Designing a nanobody against a flavodoxin

Let's begin with the surface the binder covered: a strand, the helix preceding it, the loops on either side and part of a second helix. The target was a flavodoxin from Bacillota, and the binder was a nanobody. All structures and binding effects here were computed rather than measured, and they could be mistaken.

Target sequence: MKILIVFVSSHGTTEKAAHILCDFLDGNVEIVDLNMNAHLDLTPYDGVIIGASIHGGLISRKEKKFISKNIDTLSTKKIGLFLCCMREGEEAVEQFEHAFPKELRDIALTSGLFGGEFIFSKMNMLEKMIVKKVSGETDDISKLDVGLIKEFARQFNAEILCDI

Starting nanobody: QVQLVESGGGLVQAGGSLRLSCAASGSIASINTMGWYRQAPGKQRELVATISNTGIINYADSVKGRFTISRDNAKNTVYLQMNSLKPEDTAVYYCRHKEWANGITSVYWGQGTQVTVSS

Computed backbone of the complex, before any changes:
């Protein structure tokens, strides 16, 4: 079993989640940042996990491009999807549904909402001001949920269809 | 591609010692971390210990002071010395090799070696 985890991360949270996740997956894993590797041959992989974070209400253009370019090939693979965001409950589910197209969400065996982080040292001035006004936070915080990452891996390993 | 061969598992009485070895072969990137994970029946795999190619070491809290990880970079081999073994250390121990090259992180697992600690 060979698994690709592909992501784009603005502040390292999605990357952190991918590196936690790989330790619980059954099989060999390759982790790829689309910012560093724009072109991927999906042929070698039995499974593909796509991780994203929300910036300005949207996932990255590179991830959207990757998904649209590869949607037919992705439909032949074992698919997992995860989102790192600070919103919770119904708002987090809404962001997940906005981030990933329905065609991809419908074929995913496993989906997860792993929570998020505010890492102020990695934010520009505008981002810091927005986070402060919305959340009141001025220090680094992490709501990344390792338990949900472990459960995602367990479901992906078992090949069980799982909705959010 | 990297292949991992583990050895040194077995049955031991509580308080005893075992030494695990894992040799990596194939095309091995210079930037890597090797280590040991374990999986008890009915549980998920958990970290035991890791060591980077530059000697940075991490241990799980449950094994600190009892287990020692080391490596021989020339042989691409990692060792786990397990002292003061407890029944809760009973698990399949997996070698993990994680490397970075050309913008890709690659993670490889060994087949595992059984460690059984009897009371």
């Amino acid at each position: 079993m060979k698994i690709l985890i592909v992501f784009v991360s603005s502040h390292g949270t999605t990357e952190k989640a991918a590196h936690i996740l790989c330790d619980f997956l059954d099989g060999n894993v390759e982790i790829v940042d689309l910012n560093m590797n724009a072109h991927l041959d999906l042929t070698p992989y039995d499974g593909v996990i796509i991780g994203a974070s929300i910036h300005g209400g949207l996932i990255s253009r590179k991830e959207k491009k990757f998904i649209s370019k590869n949607i037919d090939t992705l439909s032949t693979k074992k698919i997992g999807l995860f989102l790192c965001c600070m919103r919770e409950g119904e708002e987090a589910v809404e962001q997940f549904e906005h981030a990933f197209p329905k065609e991809l969400r419908d074929i995913a065996l496993t989906s997860g909402l792993f929570g998020g982080e505010f890492i102020f040292s990695k934010m520009n001035m505008l981002e810091k001001m927005i986070v402060k006004k919305v959340s009141g936070e001025t220090d680094d915080i992490s709501k990344l949920d390792v338990g949900l990452i472990k459960e995602f891996a367990r479901q992906f390993n078992a090949e069980i269809l799982c909705d959010i | 591609q990297v292949q991992l061969v583990e050895s040194g598992g077995g049955l031991v009485q509580a308080g005893g010692s075992l030494r695990l070895s894992c040799a990596a072969s194939g095309s091995i990137a210079s930037i890597n971390t090797m280590g040991w994970y374990r999986q008890a029946p009915g549980k998920q795999r958990e970290l035991v210990a890791t060591i980077s190619n530059t000697g940075i070491i991490n241990y799980a809290d449950s094994v600190k002071g009892r287990f020692t990880i080391s490596r021989d970079n020339a042989k691409n081999t990692v060792y786990l010395q397990m002292n003061s073994l407890k029944p809760e250390d009973t698990a399949v121990y997996y070698c993990r090799h994680k490397e970075w090259a050309n913008g890709i992180t690659s993670v490889y697992w060994g087949q595992g070696t059984q460690v059984t600690v009897s009371s």

Numbering ran sequentially along each chain, not by an antibody scheme. The nanobody's CDR3 loop lay along the strand, pairing the backbones of its T105 and V107 with target I31 and V29. Nearby, binder Y37, R96 and W109 gathered around target D23. A script made each variant by replacing residues in the best design so far, which we'll call the parent.

1. We start with G103Y, at a CDR3 glycine that only grazed target I31, M36 and N37. This replacement was expected to leave affinity about intact, and the parent stayed. The tyrosine rested against target M36, so there was apparently room for a ring but little reward.

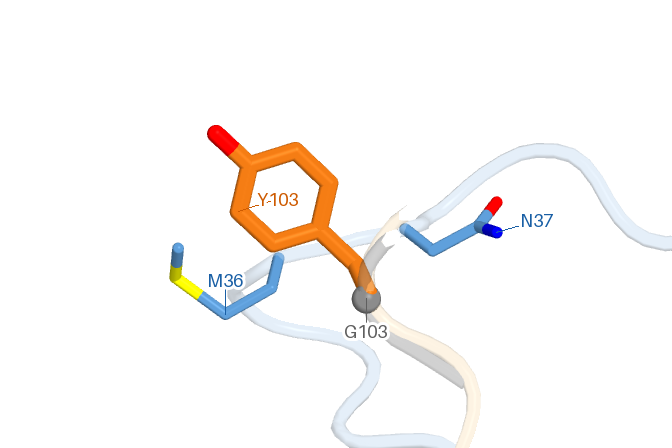
G103Y beside target M36 and N37, with the old side chain gray, the new one orange and target residues blue. Throughout, dashed lines are the polar contacts of just the one model drawn; the text counts only contacts that most of the models share.

2. I104W enlarged a CDR3 isoleucine that sat against target E30 and V32. The variant was predicted to lose much of its affinity and was dropped. It could not be placed reliably on the target, perhaps because tryptophan was too bulky beside the paired strands.

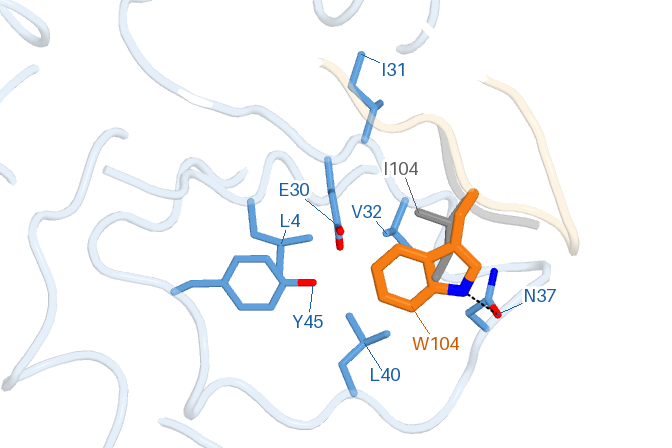
I104W among target residues including E30, V32, N37 and L40.

3. G103R came with S106G, both in CDR3. The glycine had grazed target I31, M36 and N37, and the serine had brushed target V29 and E30. In the model, this looked like a far worse binder than the parent. No dependable complex emerged, and neither replacement could be blamed individually.

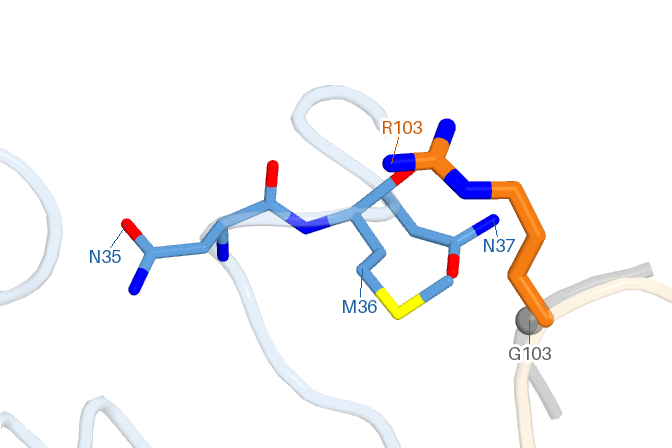
G103R laid onto the parent's pose, near target N35, M36 and N37.

4. K98Y replaced the CDR3 lysine that hydrogen-bonded to target H19, on the helix. Now, when it came to this variant, predicted binding got far worse. Its placement was uncertain, but a rigid ring plausibly could not reproduce the reach of lysine's flexible, charged tip.

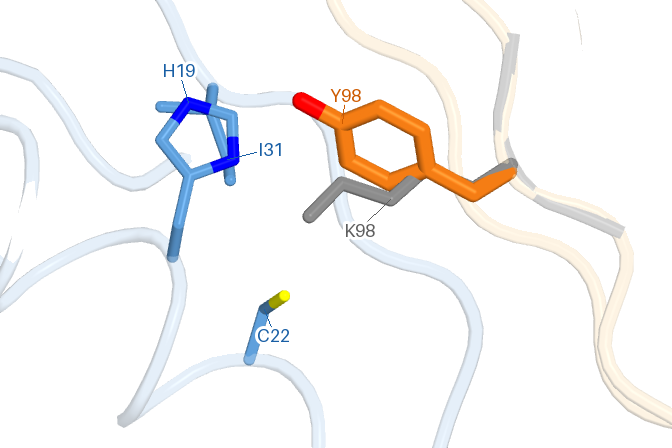
K98Y laid onto the parent's pose, with target H19, C22 and I31.

5. V107L added one carbon to the valine that leaned on target C22 and paired with the backbone of target V29. The predicted binding outlook was strongly negative. No trustworthy arrangement was found, so we can only infer that the shorter, strand-favoring valine fitted better here.

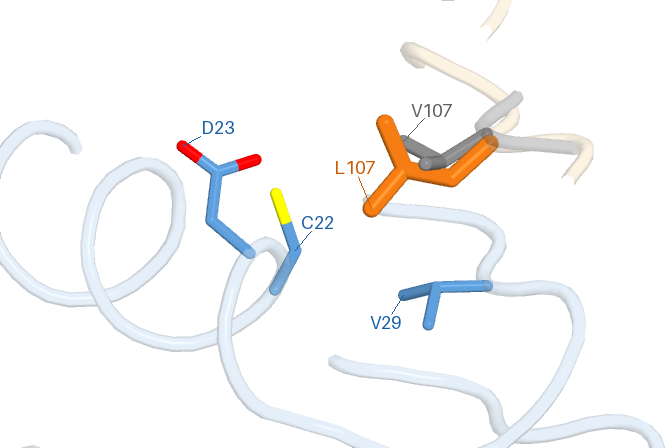
V107L laid onto the parent's pose, with target C22, D23 and V29.

6. N102G and Y108D changed a CDR3 asparagine that skimmed target N37 and a CDR3 tyrosine that lay against target N28. With this pair, the modelled interaction was severely undermined, leaving no reliable complex. A looser loop, the lost ring or a new negative charge near an acidic surface could each have contributed.

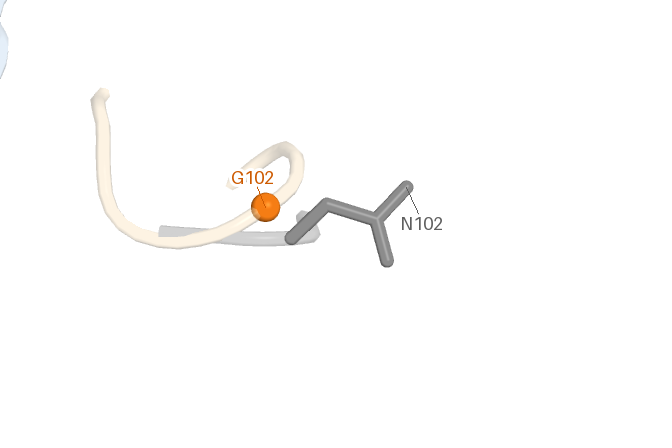
N102G laid onto the parent's pose, with no target residue close enough to draw.

7. N53S altered a CDR2 residue with no lasting target contact, while K98Q replaced the lysine bonded to target H19. Together they were expected to lower affinity sharply, so the starting design remained the parent. The binding geometry was unresolved. The lysine seemed the likelier cause, though this pair could not establish that.

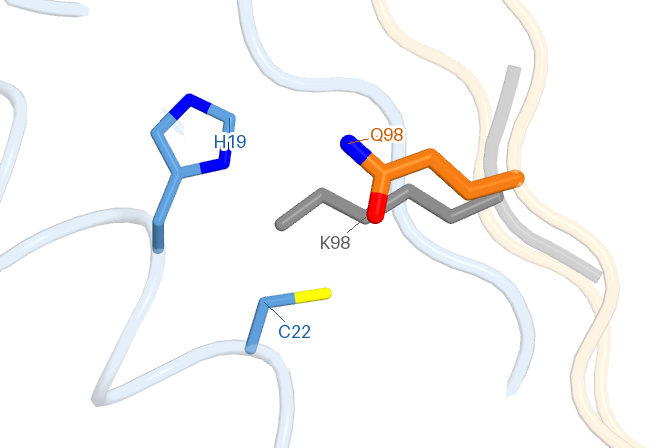
K98Q beside target H19 and C22.

8. W100R replaced a CDR3 tryptophan that made no consistent contact with the target. The variant was predicted to gain affinity and became the parent. The arginine only just reached target E15, so direct contacts explained little. Longer-range attraction to that acidic side chain may have helped.

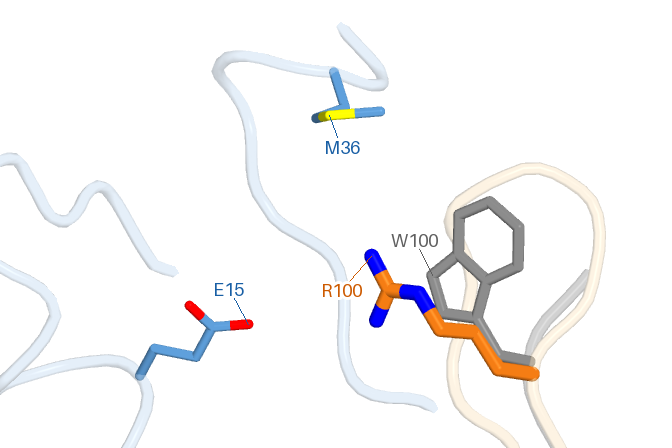
W100R with target E15 and M36.

9. K98T and V107L changed both the lysine bonded to target H19 and the valine against target C22. This looked like a worse predicted binder than the parent and was set aside. The leucine touched target C22, V29 and I31 and kept its backbone pairing, while the threonine lost hold of target H19. Broader packing did not rescue the pair, and either replacement might have done harm.

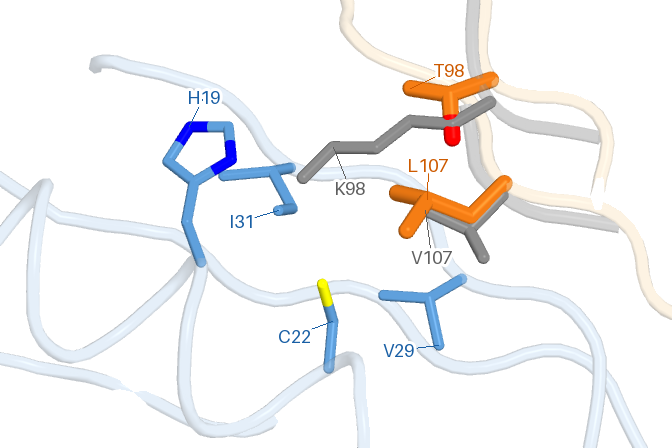
V107L and K98T with target H19, C22, V29 and I31.

10. I104W returned, this time alongside R100, again replacing the isoleucine on target E30 and V32. Here, computed binding got worse, and the parent stayed. Yet the tryptophan contacted target L4, E30, V32, N37 and L40, and hydrogen-bonded to that asparagine. Those contacts did not explain the loss, although accommodating the ring may have strained the loop.

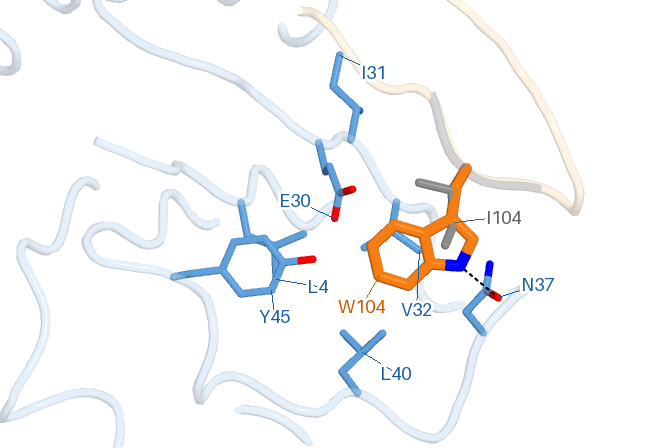
I104W among target residues including L4, E30, V32, N37 and L40.

11. I104R put a positive charge in place of the same isoleucine over target E30 and V32. The binding outlook was predicted to be negative, so isoleucine was retained. The arginine formed a salt bridge with target E30 and still touched target V32, while the backbone of binder G103 gained a hydrogen bond to target N37. Taken with the tryptophan, this suggested that compact hydrophobic packing mattered more here than added contacts.

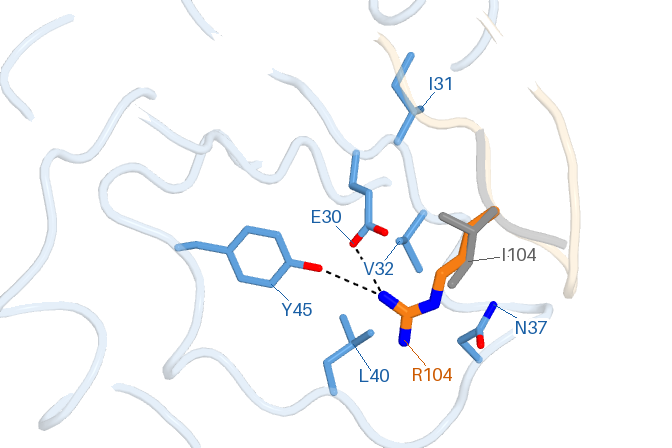
I104R among target residues including E30, V32 and N37.

12. T105L and Y108L put leucines where threonine had touched target H19 and I31 and tyrosine had touched target N28. Due to these replacements, the predicted interaction was greatly weakened, and both were discarded. The leucines kept those partners, and the backbone pairing with target I31 survived, but binder K98 lost its hydrogen bond to target H19. The larger residue at 105 may have disturbed the lysine, although neither replacement was tested alone.

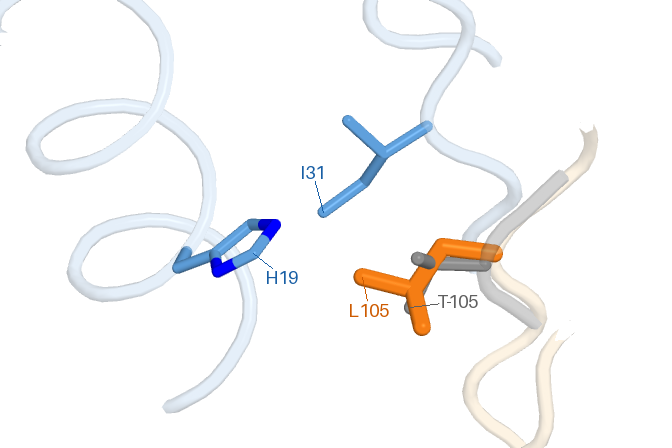
T105L with target H19 and I31.

13. S106Y replaced the serine that brushed target V29 and E30. It was expected to raise affinity, and it joined R100 in a new parent. The tyrosine lay against target E30, and binder V107 gained packing against target V29. The ring probably covered surface that serine left open and helped seat the strand.

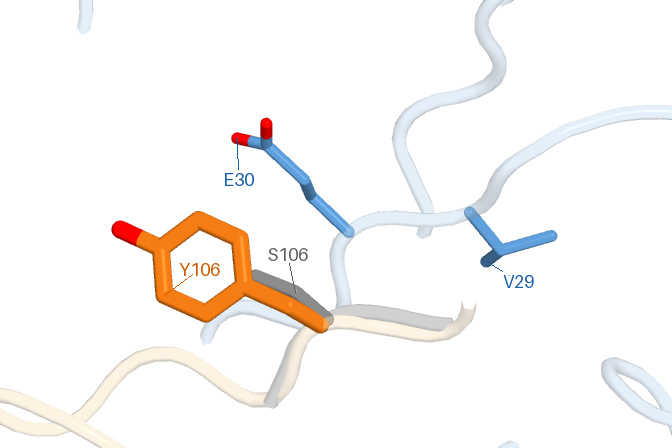
S106Y with target V29 and E30.

14. K98Q now came alone, at the lysine hydrogen-bonded to target H19. The variant was predicted to lose affinity and was not kept. Glutamine scarcely reached the histidine, and binder V107 lost its packing against target C22, although the backbone of binder N102 gained a hydrogen bond to target N37. Lysine's length and charged tip seemed hard to replace, consistent with the earlier variants at this position.

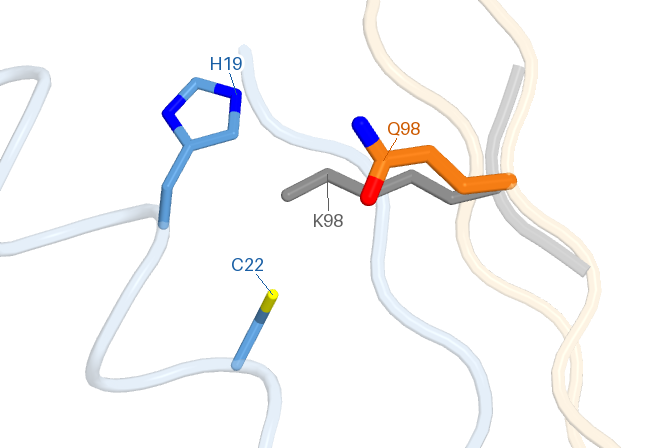
K98Q with target H19 and C22.

15. Y106E exchanged the tyrosine lying against target E30 for glutamate. In the model, this looked like a far worse binder than the parent, so tyrosine stayed. No convincing bound arrangement appeared. The likely reason was that it both removed the ring's packing and set one negative charge beside another.

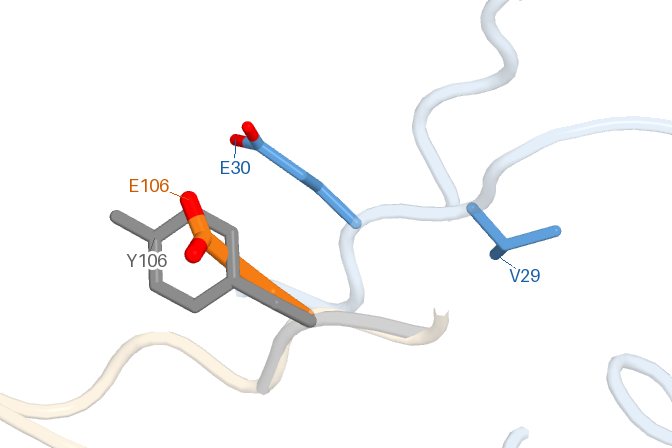
Y106E with target V29 and E30.

16. A29G changed a CDR1 alanine with no persistent target contact, and N102P changed the CDR3 asparagine skimming target N37. When it came to this pair, predicted binding got better, and both were carried forward. The glycine made no lasting contact and the proline only grazed target M36 and N37, but binder G103 gained a backbone hydrogen bond to the backbone of target D33. Proline may have shaped the loop to extend the strand pairing, though its contribution could not be separated from that of A29G.

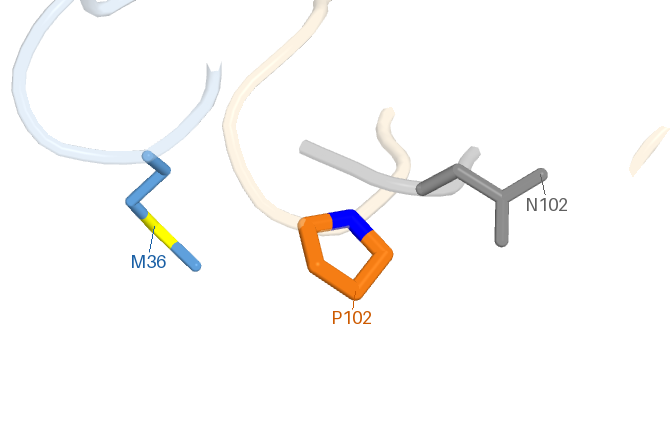
N102P beside target M36.

That brings us to the best design overall. It carried A29G, W100R, N102P and S106Y, and was predicted to bind far better than the starting nanobody, with a confidently modelled interface.

Final nanobody: QVQLVESGGGLVQAGGSLRLSCAASGSIGSINTMGWYRQAPGKQRELVATISNTGIINYADSVKGRFTISRDNAKNTVYLQMNSLKPEDTAVYYCRHKERAPGITYVYWGQGTQVTVSS

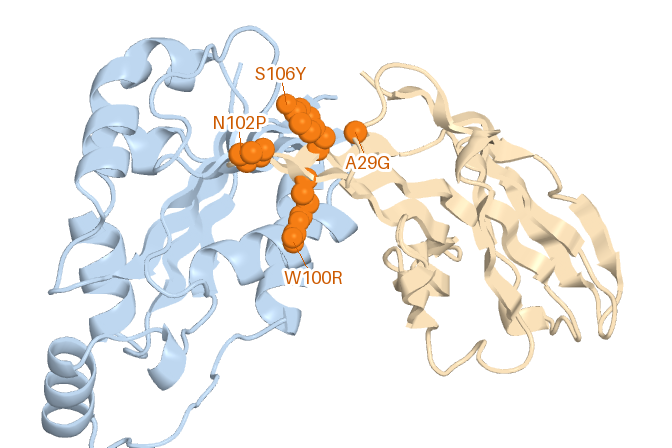
The whole final complex, with the target pale blue, the binder pale orange and the side chains that differ from the start as orange spheres.

So what did this target want? The predictions favored a CDR3 paired along its strand, with the backbones of binder G103, T105 and V107 meeting target D33, I31 and V29. Along that stretch they favored compact, branched side chains at I104 and V107, probably also T105, and an aromatic ring at 106 over target E30. They preferred lysine at 98 for target H19, arginine at 100 near target E15, and proline at 102 together with glycine at 29.

The rest of the modelled interface was never tested residue by residue. Binder Y37, R96 and W109 held target D23 through a hydrogen bond, a salt bridge and aromatic packing. Binder Y108 covered target N28, and binder Q44 hydrogen-bonded to target K150 and R154.

The predictions argued against replacing the binder's K98, enlarging its residues at 104 or 107, or putting an acid at 106. Extra contacts alone were a poor guide, since several variants gained them and still lost predicted affinity.